A nanobody against a Vibrio secretion activator protein

The starting design was a 125-residue nanobody set against a secretion activator protein from Vibrio, or possibly one domain of it. Structures and outcomes alike were computed, and nothing was measured.

Target sequence: MNHYDDFFEIIFDRLMESEFNFNNSPQERKHWTGGAVGRGELKGSKYGISAMSYPDQDIINLTKEQAMEIYYYDFYSPFKDEFSIPQCVMFQFLDSVIEHGIHNSVVFLQNALKVKPDGILGSVTIGAMKDAIPHEFVLHFIAERLDFISNYSSGKIHSQKWQERTSRNVKYAVADLKNI

Starting nanobody: QVQLQESGGGLVQPGGSLRLSCAASGLTLSFYYMGWFRQAPGKEREFVAMISRRGLTTDYADSVKGRFTISRDNGKNTVYLQMDSLKPEDTAVYYCAANIDIEFDWTNPDEYSSWGQGTQVTVSS

This is the structural model for those sequences.
């Protein structure tokens, strides 16, 4: 039974194009339920859902539908309803959250809005999002994210997968701007 | 802006119990990992306990494991630390802390973005 809005379903399908296959590489602290290599149980990640964040989740058997529920209730709905992140940037924001975490992604929003980049979605930031010109906001967000990657994750920026994801995301920005 | 406020500290005899509360304004705690830290005079702030956003993960310092219990009530926007079997070495100022990220070193105080002002716990014979 579909109880999500149509835009979330579009967003989720886009997010899953990144092929978040099951991965339990033991060198990654996020694959361990205790949040450090060798601590707790090695359960891995799948669909961008990590053992560190969801230690009671049966990661290897996680279905796409279960992942969709997690993304909706723990990410999309709160960011839409509590923090007023607008539709024009929502996909770009969530794609960033999965890769870089919430704090860094909020900083990208704030730099794109030219407000204090303190990582806090407070009234100043929410007000700035309401006043933002959508195409400027979205393009600046993507630029801030790319700047971060080039400065702190240089090996990633050279990967073919990352380049394809970036290109695809820019095309999705065009689609989301048409739907405002 | 974000404000965290601890309460429930006080003077207690060894073997006694206290329940600390951390209430928030300006943020919705259900989106945050919450930690308790403590600082004794002349010592660095040390990790006590952590609880994840929905309470599915908890972690404790070895010195308090089995005696302290962290919990949260997201409906009341509050986090708790139940402290049982208190010892003189538990005497400290106790702080609650919050971090919006979900993949971080929760035992490292430098990774938390918001802090309370602290509440004094004194365990004396």
């Amino acid at each position: 039974m579909n109880h999500y809005d149509d835009f979330f379903e579009i967003i989720f399908d886009r997010l899953m194009e990144s092929e978040f296959n099951f991965n339990n590489s033991p060198q990654e602290r996020k694959h361990w339920t205790g949040g450090a290599v060798g601590r707790g149980e090695l359960k891995g990640s799948k669909y961008g859902i990590s053992a560190m964040s969801y230690p009671d989740q049966d990661i290897i058997n996680l279905t796409k539908e279960q992942a969709m529920e997690i993304y909706y209730y723990d990410f999309y709905s709160p960011f839409k309803d509590e923090f007023s992140i607008p539709q024009c940037v929502m996909f770009q924001f969530l794609d960033s959250v999965i890769e870089h975490g919430i704090h860094n992604s909020v900083v990208f929003l704030q730099n794109a809005l030219k407000v204090k980049p303190d990582g806090i979605l407070g009234s100043v930031t929410i007000g700035a999002m309401k006043d933002a010109i959508p195409h400027e906001f979205v393009l600046h967000f993507i630029a801030e994210r790319l700047d971060f990657i080039s400065n702190y994750s240089s090996g990633k920026i050279h990967s073919q997968k990352w380049q394809e994801r970036t290109s695809r995301n820019v095309k999705y920005a065009v689609a989301d701007l048409k739907n405002i | 802006q974000v404000q965290l406020q601890e309460s429930g500290g006080g003077l207690v005899q060894p073997g006694g119990s206290l329940r600390l509360s951390c209430a928030a304004s300006g943020l919705t705690l259900s989106f945050y990992y919450m930690g308790w830290f403590r600082q004794a005079p002349g010592k660095e702030r040390e990790f006590v306990a952590m609880i994840s956003r929905r309470g599915l993960t908890t972690d404790y310092a070895d010195s308090v494991k089995g005696r302290f219990t962290i919990s949260r009530d997201n409906g009341k926007n509050t986090v708790y630390l139940q402290m049982d079997s208190l010892k003189p070495e538990d005497t400290a100022v106790y702080y609650c802390a919050a971090n919006i990220d979900i993949e971080f070193d929760w035992t490292n105080p430098d990774e938390y973005s918001s802090w309370g002002q602290g509440t004094q716990v004194t365990v004396s014979s």

Residues are numbered sequentially along each chain, not by an antibody scheme. In CDR1, the nanobody's F31 rested on the target's P78, E82 and F83. Its CDR2 arginines R53 and R54 met the target's D74, while CDR3 stretched from the target's I102 and H103 across S50 and S53 to G34 and G35. Each round altered the parent, the best design up to that point, and every substitution was in the nanobody.

The first round combined R54Y in CDR2 with F104D in CDR3, and predicted affinity was far lower. R54 had formed a salt bridge with the target's D74, which neutral tyrosine cannot replace, while F104 had only grazed the target's R29 and M52. The variant could not be placed reliably, and either substitution may have been responsible.

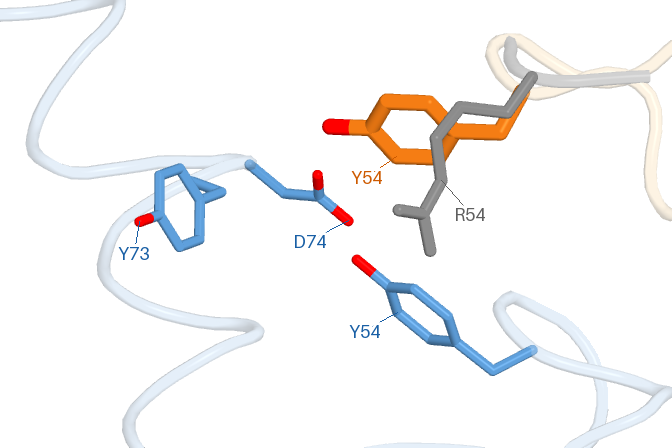
R54Y laid onto the parent's pose near the target's Y54, Y73 and D74, with the old side chain gray, the new one orange and target residues blue. In every panel, a dashed line is a polar contact in that particular model; the text follows the consensus of the predictions, so the two can differ.

I102T and T107E, both in CDR3, left predicted binding about level. Threonine kept the isoleucine's packing on the target's S53 and added hydrogen bonding, and E107 turned a faint contact with the target's R39 into a salt bridge. The nanobody's D105 replaced its D59 as another partner of R39, while its W106 left the target's G35 and M52. Gains and losses may have cancelled.

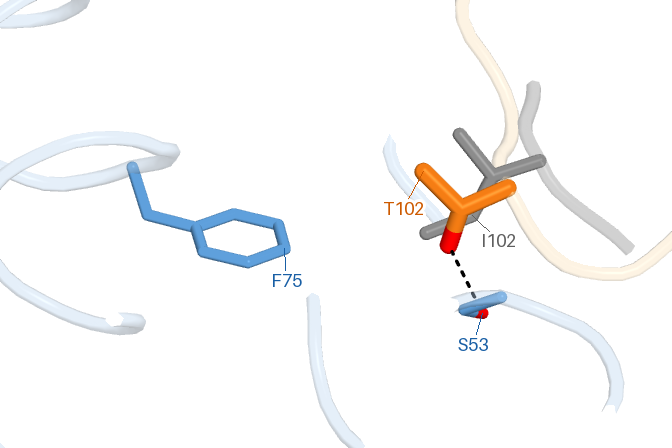
I102T beside the target's S53 and F75.

R53Y, alone in CDR2, was predicted to weaken binding greatly. Arginine had hydrogen-bonded to the backbone of the target's D74, and with tyrosine no dependable pose emerged. A rigid ring probably could not reproduce the reach and hydrogen bonding of arginine.

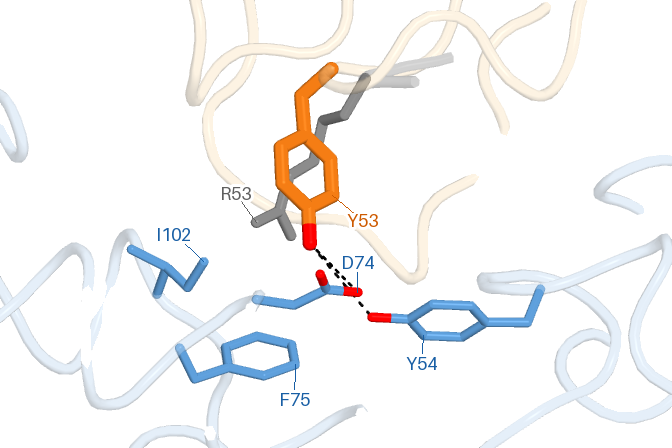
R53Y among the target's Y54, D74, F75 and I102.

The CDR3 pair D101E and F104N came out far behind in the prediction. D101 had packed on the target's H103 and hydrogen-bonded to the backbone of its I102 and H103. Glutamate keeps the charge but may be too long for that arrangement. Asparagine also removed the lightly engaged F104 ring, and the uncertain structure left the causes unresolved.

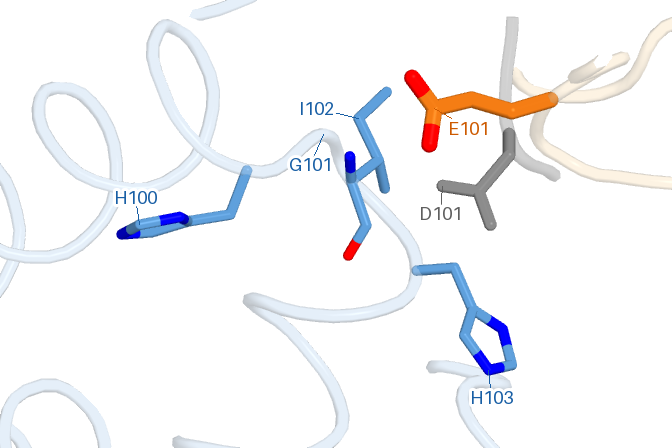
D101E beside the target's H100, G101, I102 and H103.

With R53K and D101V, the nanobody was much less likely to bind, by the model. Both original residues had gripped target backbone, R53 at D74 and D101 at I102 and H103. Lysine offers fewer hydrogen-bonding options than arginine, and valine's side chain offers none. Either loss might explain why no convincing complex formed.

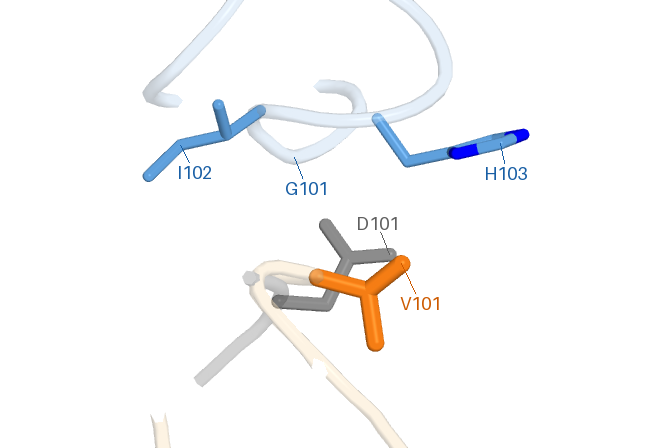
D101V laid onto the parent's pose by the target's G101, I102 and H103.

R54A together with I100L in CDR3 was strongly disfavored by the calculation and gave no reliable pose. Alanine gave up the charge that paired with the target's D74. Leucine moved the branch of a side chain that had packed on the target's I102 and H103. Their separate costs remained unknown.

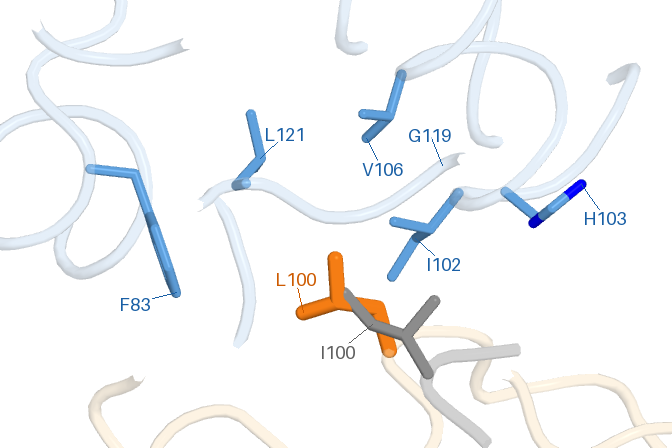
I100L among the target's F83, I102, H103, V106, G119 and L121.

T107E on its own made no appreciable difference to predicted affinity. Like threonine, the glutamate only brushed the target's R39, whose salt bridge again passed from the nanobody's D59 to its D105. The nanobody's E103 and W106 lost packing on the target's K30 and G35, respectively. An extra acid near an arginine thus brought no evident benefit.

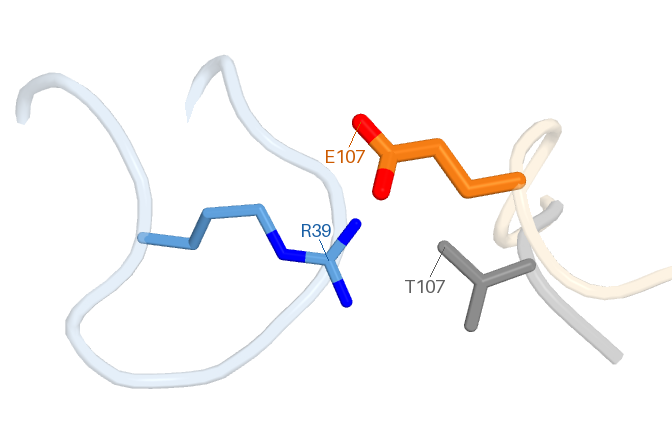
T107E near the target's R39.

F31P in CDR1 came out far behind in the prediction. The phenylalanine had covered the target's P78, E82 and F83, and the variant had no trustworthy placement. Proline offers less nonpolar surface and constrains the backbone, so it may have spoiled both packing and loop shape.

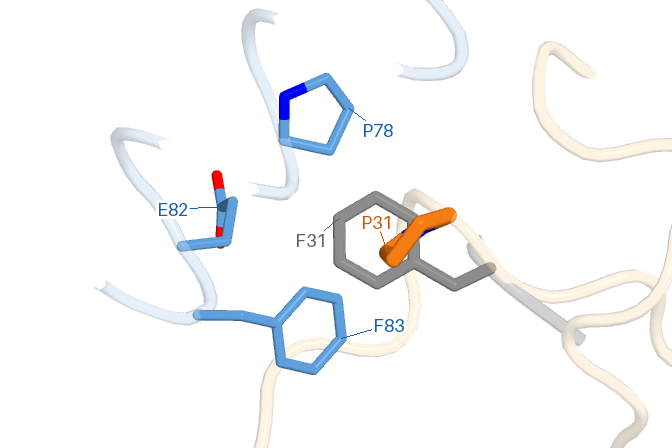
F31P facing the target's P78, E82 and F83.

Y33K, also in CDR1, was predicted to strengthen binding, and the variant became the parent. Tyrosine had skimmed the target's M52 and S53, and lysine skimmed only M52. Elsewhere, the nanobody's T57 and E103 gained hydrogen bonds to the target's D56 and S53, respectively, and its I102 gained packing on the target's Y54. The nanobody's D59, D101 and E103 lost their respective contacts with the target's R39, H103 side chain and K30. Removing the ring may have let neighboring loops settle differently.

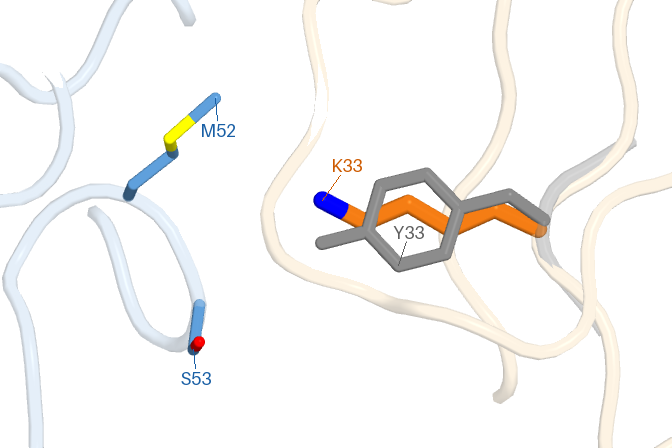
Y33K beside the target's M52 and S53.

Predicted affinity was far lower when E103R and D105Y entered CDR3 of this new parent. E103 had hydrogen-bonded to the target's S50 and S53, and D105 had formed a salt bridge with its R39. Reversing one charge and removing the other plausibly disrupted this polar network, though the pose was too uncertain to show how.

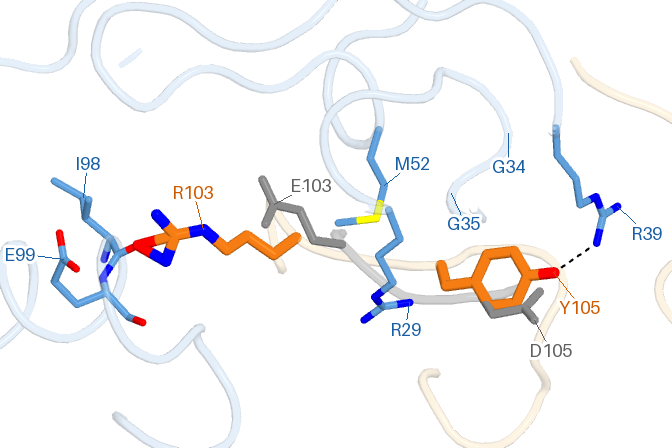
E103R and D105Y with the target's R29, G34, G35, R39, M52, I98 and E99.

The chemically milder pair E103Q and F104L was also heavily disfavored by the calculation. Glutamine lacks the charge that can reinforce hydrogen bonds to the target's S50 and S53. Leucine replaced a ring lying loosely by the target's R29, G35 and M52. No credible pose remained, and neither substitution could be singled out.

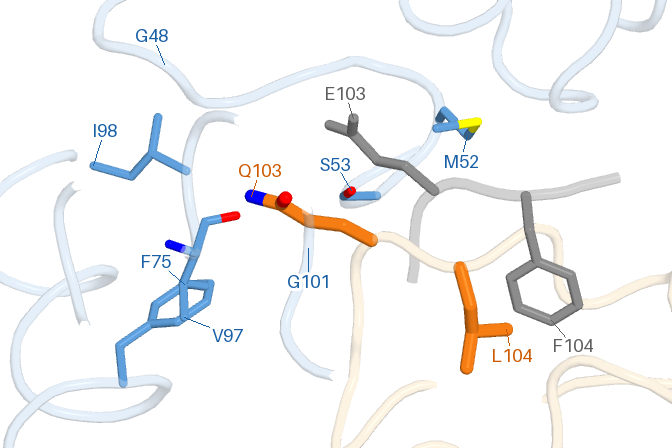
E103Q and F104L with the target's G48, M52, S53, F75, V97, I98 and G101.

R54Y returned alongside D101N, and the pair was predicted to weaken binding sharply, again without a settled pose. Tyrosine removed the charge facing the target's D74. Asparagine kept the size of D101, which had lain on the target's G101, but it is probably a weaker hydrogen-bond acceptor for the backbone of the target's I102 and H103.

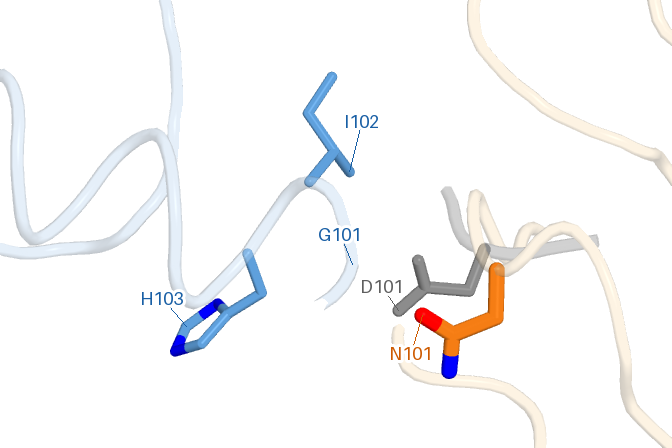
D101N by the target's G101, I102 and H103.

I100V alone came out behind in the prediction, though less drastically. Valine still packed on the target's I102 and H103, and the nanobody's S30 and E103 even gained contacts with the target's E82 and K30, respectively. Being a carbon smaller, valine may have filled the site less completely.

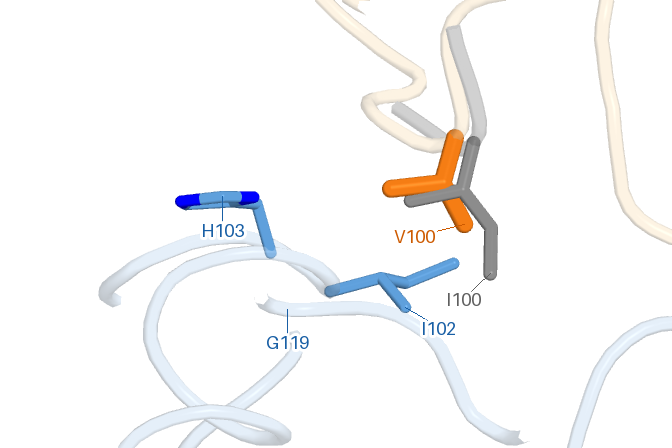
I100V near the target's I102, H103 and G119.

A variant carrying F31Y and T107W was much less likely to bind, by the model. Tyrosine retained the packing on the target's P78, E82 and F83, while tryptophan traded the hydrogen bond that T107 made to the target's R39 in this parent for packing. That trade, or a hydroxyl on a largely nonpolar patch, could have been costly.

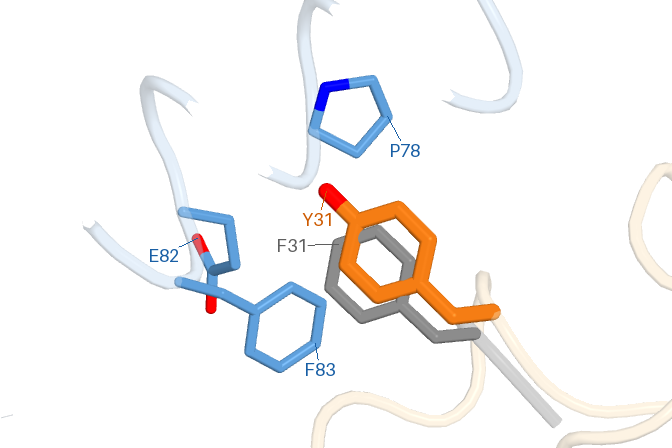
F31Y against the target's P78, E82 and F83.

F104Y added only a hydroxyl, yet predicted affinity was far lower. Both rings made just glancing contact with the target's R29, G35 and M52, so the contacts did not explain the result. One possibility is that phenylalanine helped shape CDR3 itself.

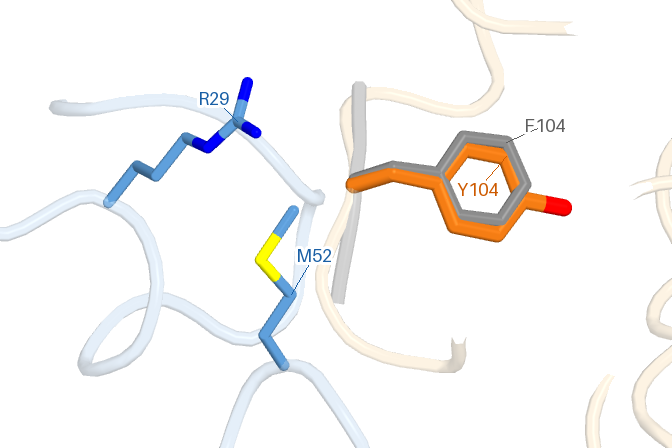
F104Y near the target's R29 and M52.

L56E in CDR2, combined with I102T, was favored by the calculation, and both substitutions were kept. The nanobody's residue 56 stayed at the fringe of the target's D56. Threonine gave up packing on the target's Y54 and F75 but packed on and hydrogen-bonded to its S53, while the nanobody's E103 lost its bond to that serine. E103 regained the target's K30, and the nanobody's L27 met the target's I120. A hydroxyl suits a serine partner, but I102T had brought no gain alongside T107E, so the credit belonged to this pair as a whole.

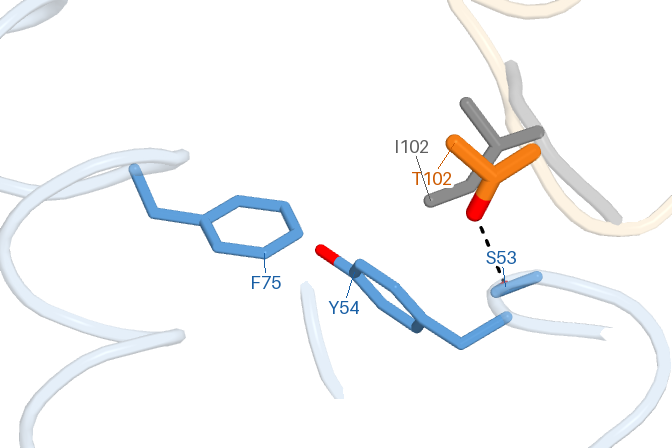
I102T beside the target's S53, Y54 and F75.

This design, carrying Y33K, L56E and I102T, was the best overall. It came out far ahead of the start in the prediction, with moderate confidence in its interface. In its model, K33 hydrogen-bonded to the backbone of the target's M52, and the nanobody's E111 formed a salt bridge with the target's R29.

Final nanobody: QVQLQESGGGLVQPGGSLRLSCAASGLTLSFYKMGWFRQAPGKEREFVAMISRRGETTDYADSVKGRFTISRDNGKNTVYLQMDSLKPEDTAVYYCAANIDTEFDWTNPDEYSSWGQGTQVTVSS

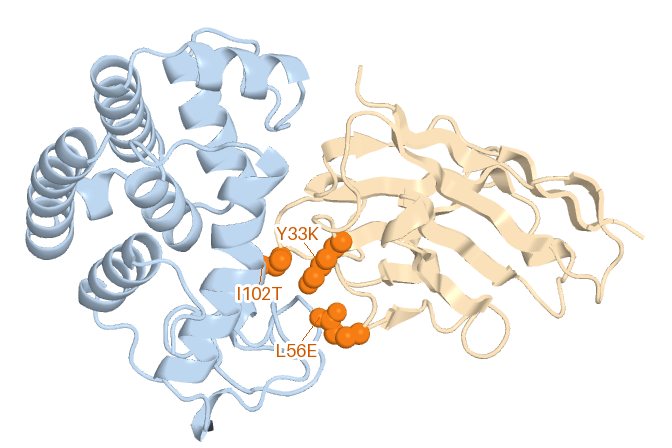
The final complex, with the target pale blue, the nanobody pale orange and side chains that differ from the start as orange spheres.

Against this target, the predictions favored phenylalanine at nanobody position 31 over the target's P78 and F83, and isoleucine at 100 against its I102 and H103. They favored arginines at 53 and 54 facing the target's D74, aspartate at 101 for the backbone of its I102 and H103, and acids at 103 and 105 toward its S50 and R39. Apart from R53, those charged residues were changed only in pairs, so their individual importance was inferred. Lysine was preferred to tyrosine at 33, and glutamate at 56 with threonine at 102 was favored in that setting. The changes to avoid were proline at 31, tyrosine at 53, valine at 100, removal of the interface charges, and replacement of F104, where even tyrosine was disfavored despite how little that residue touched the target.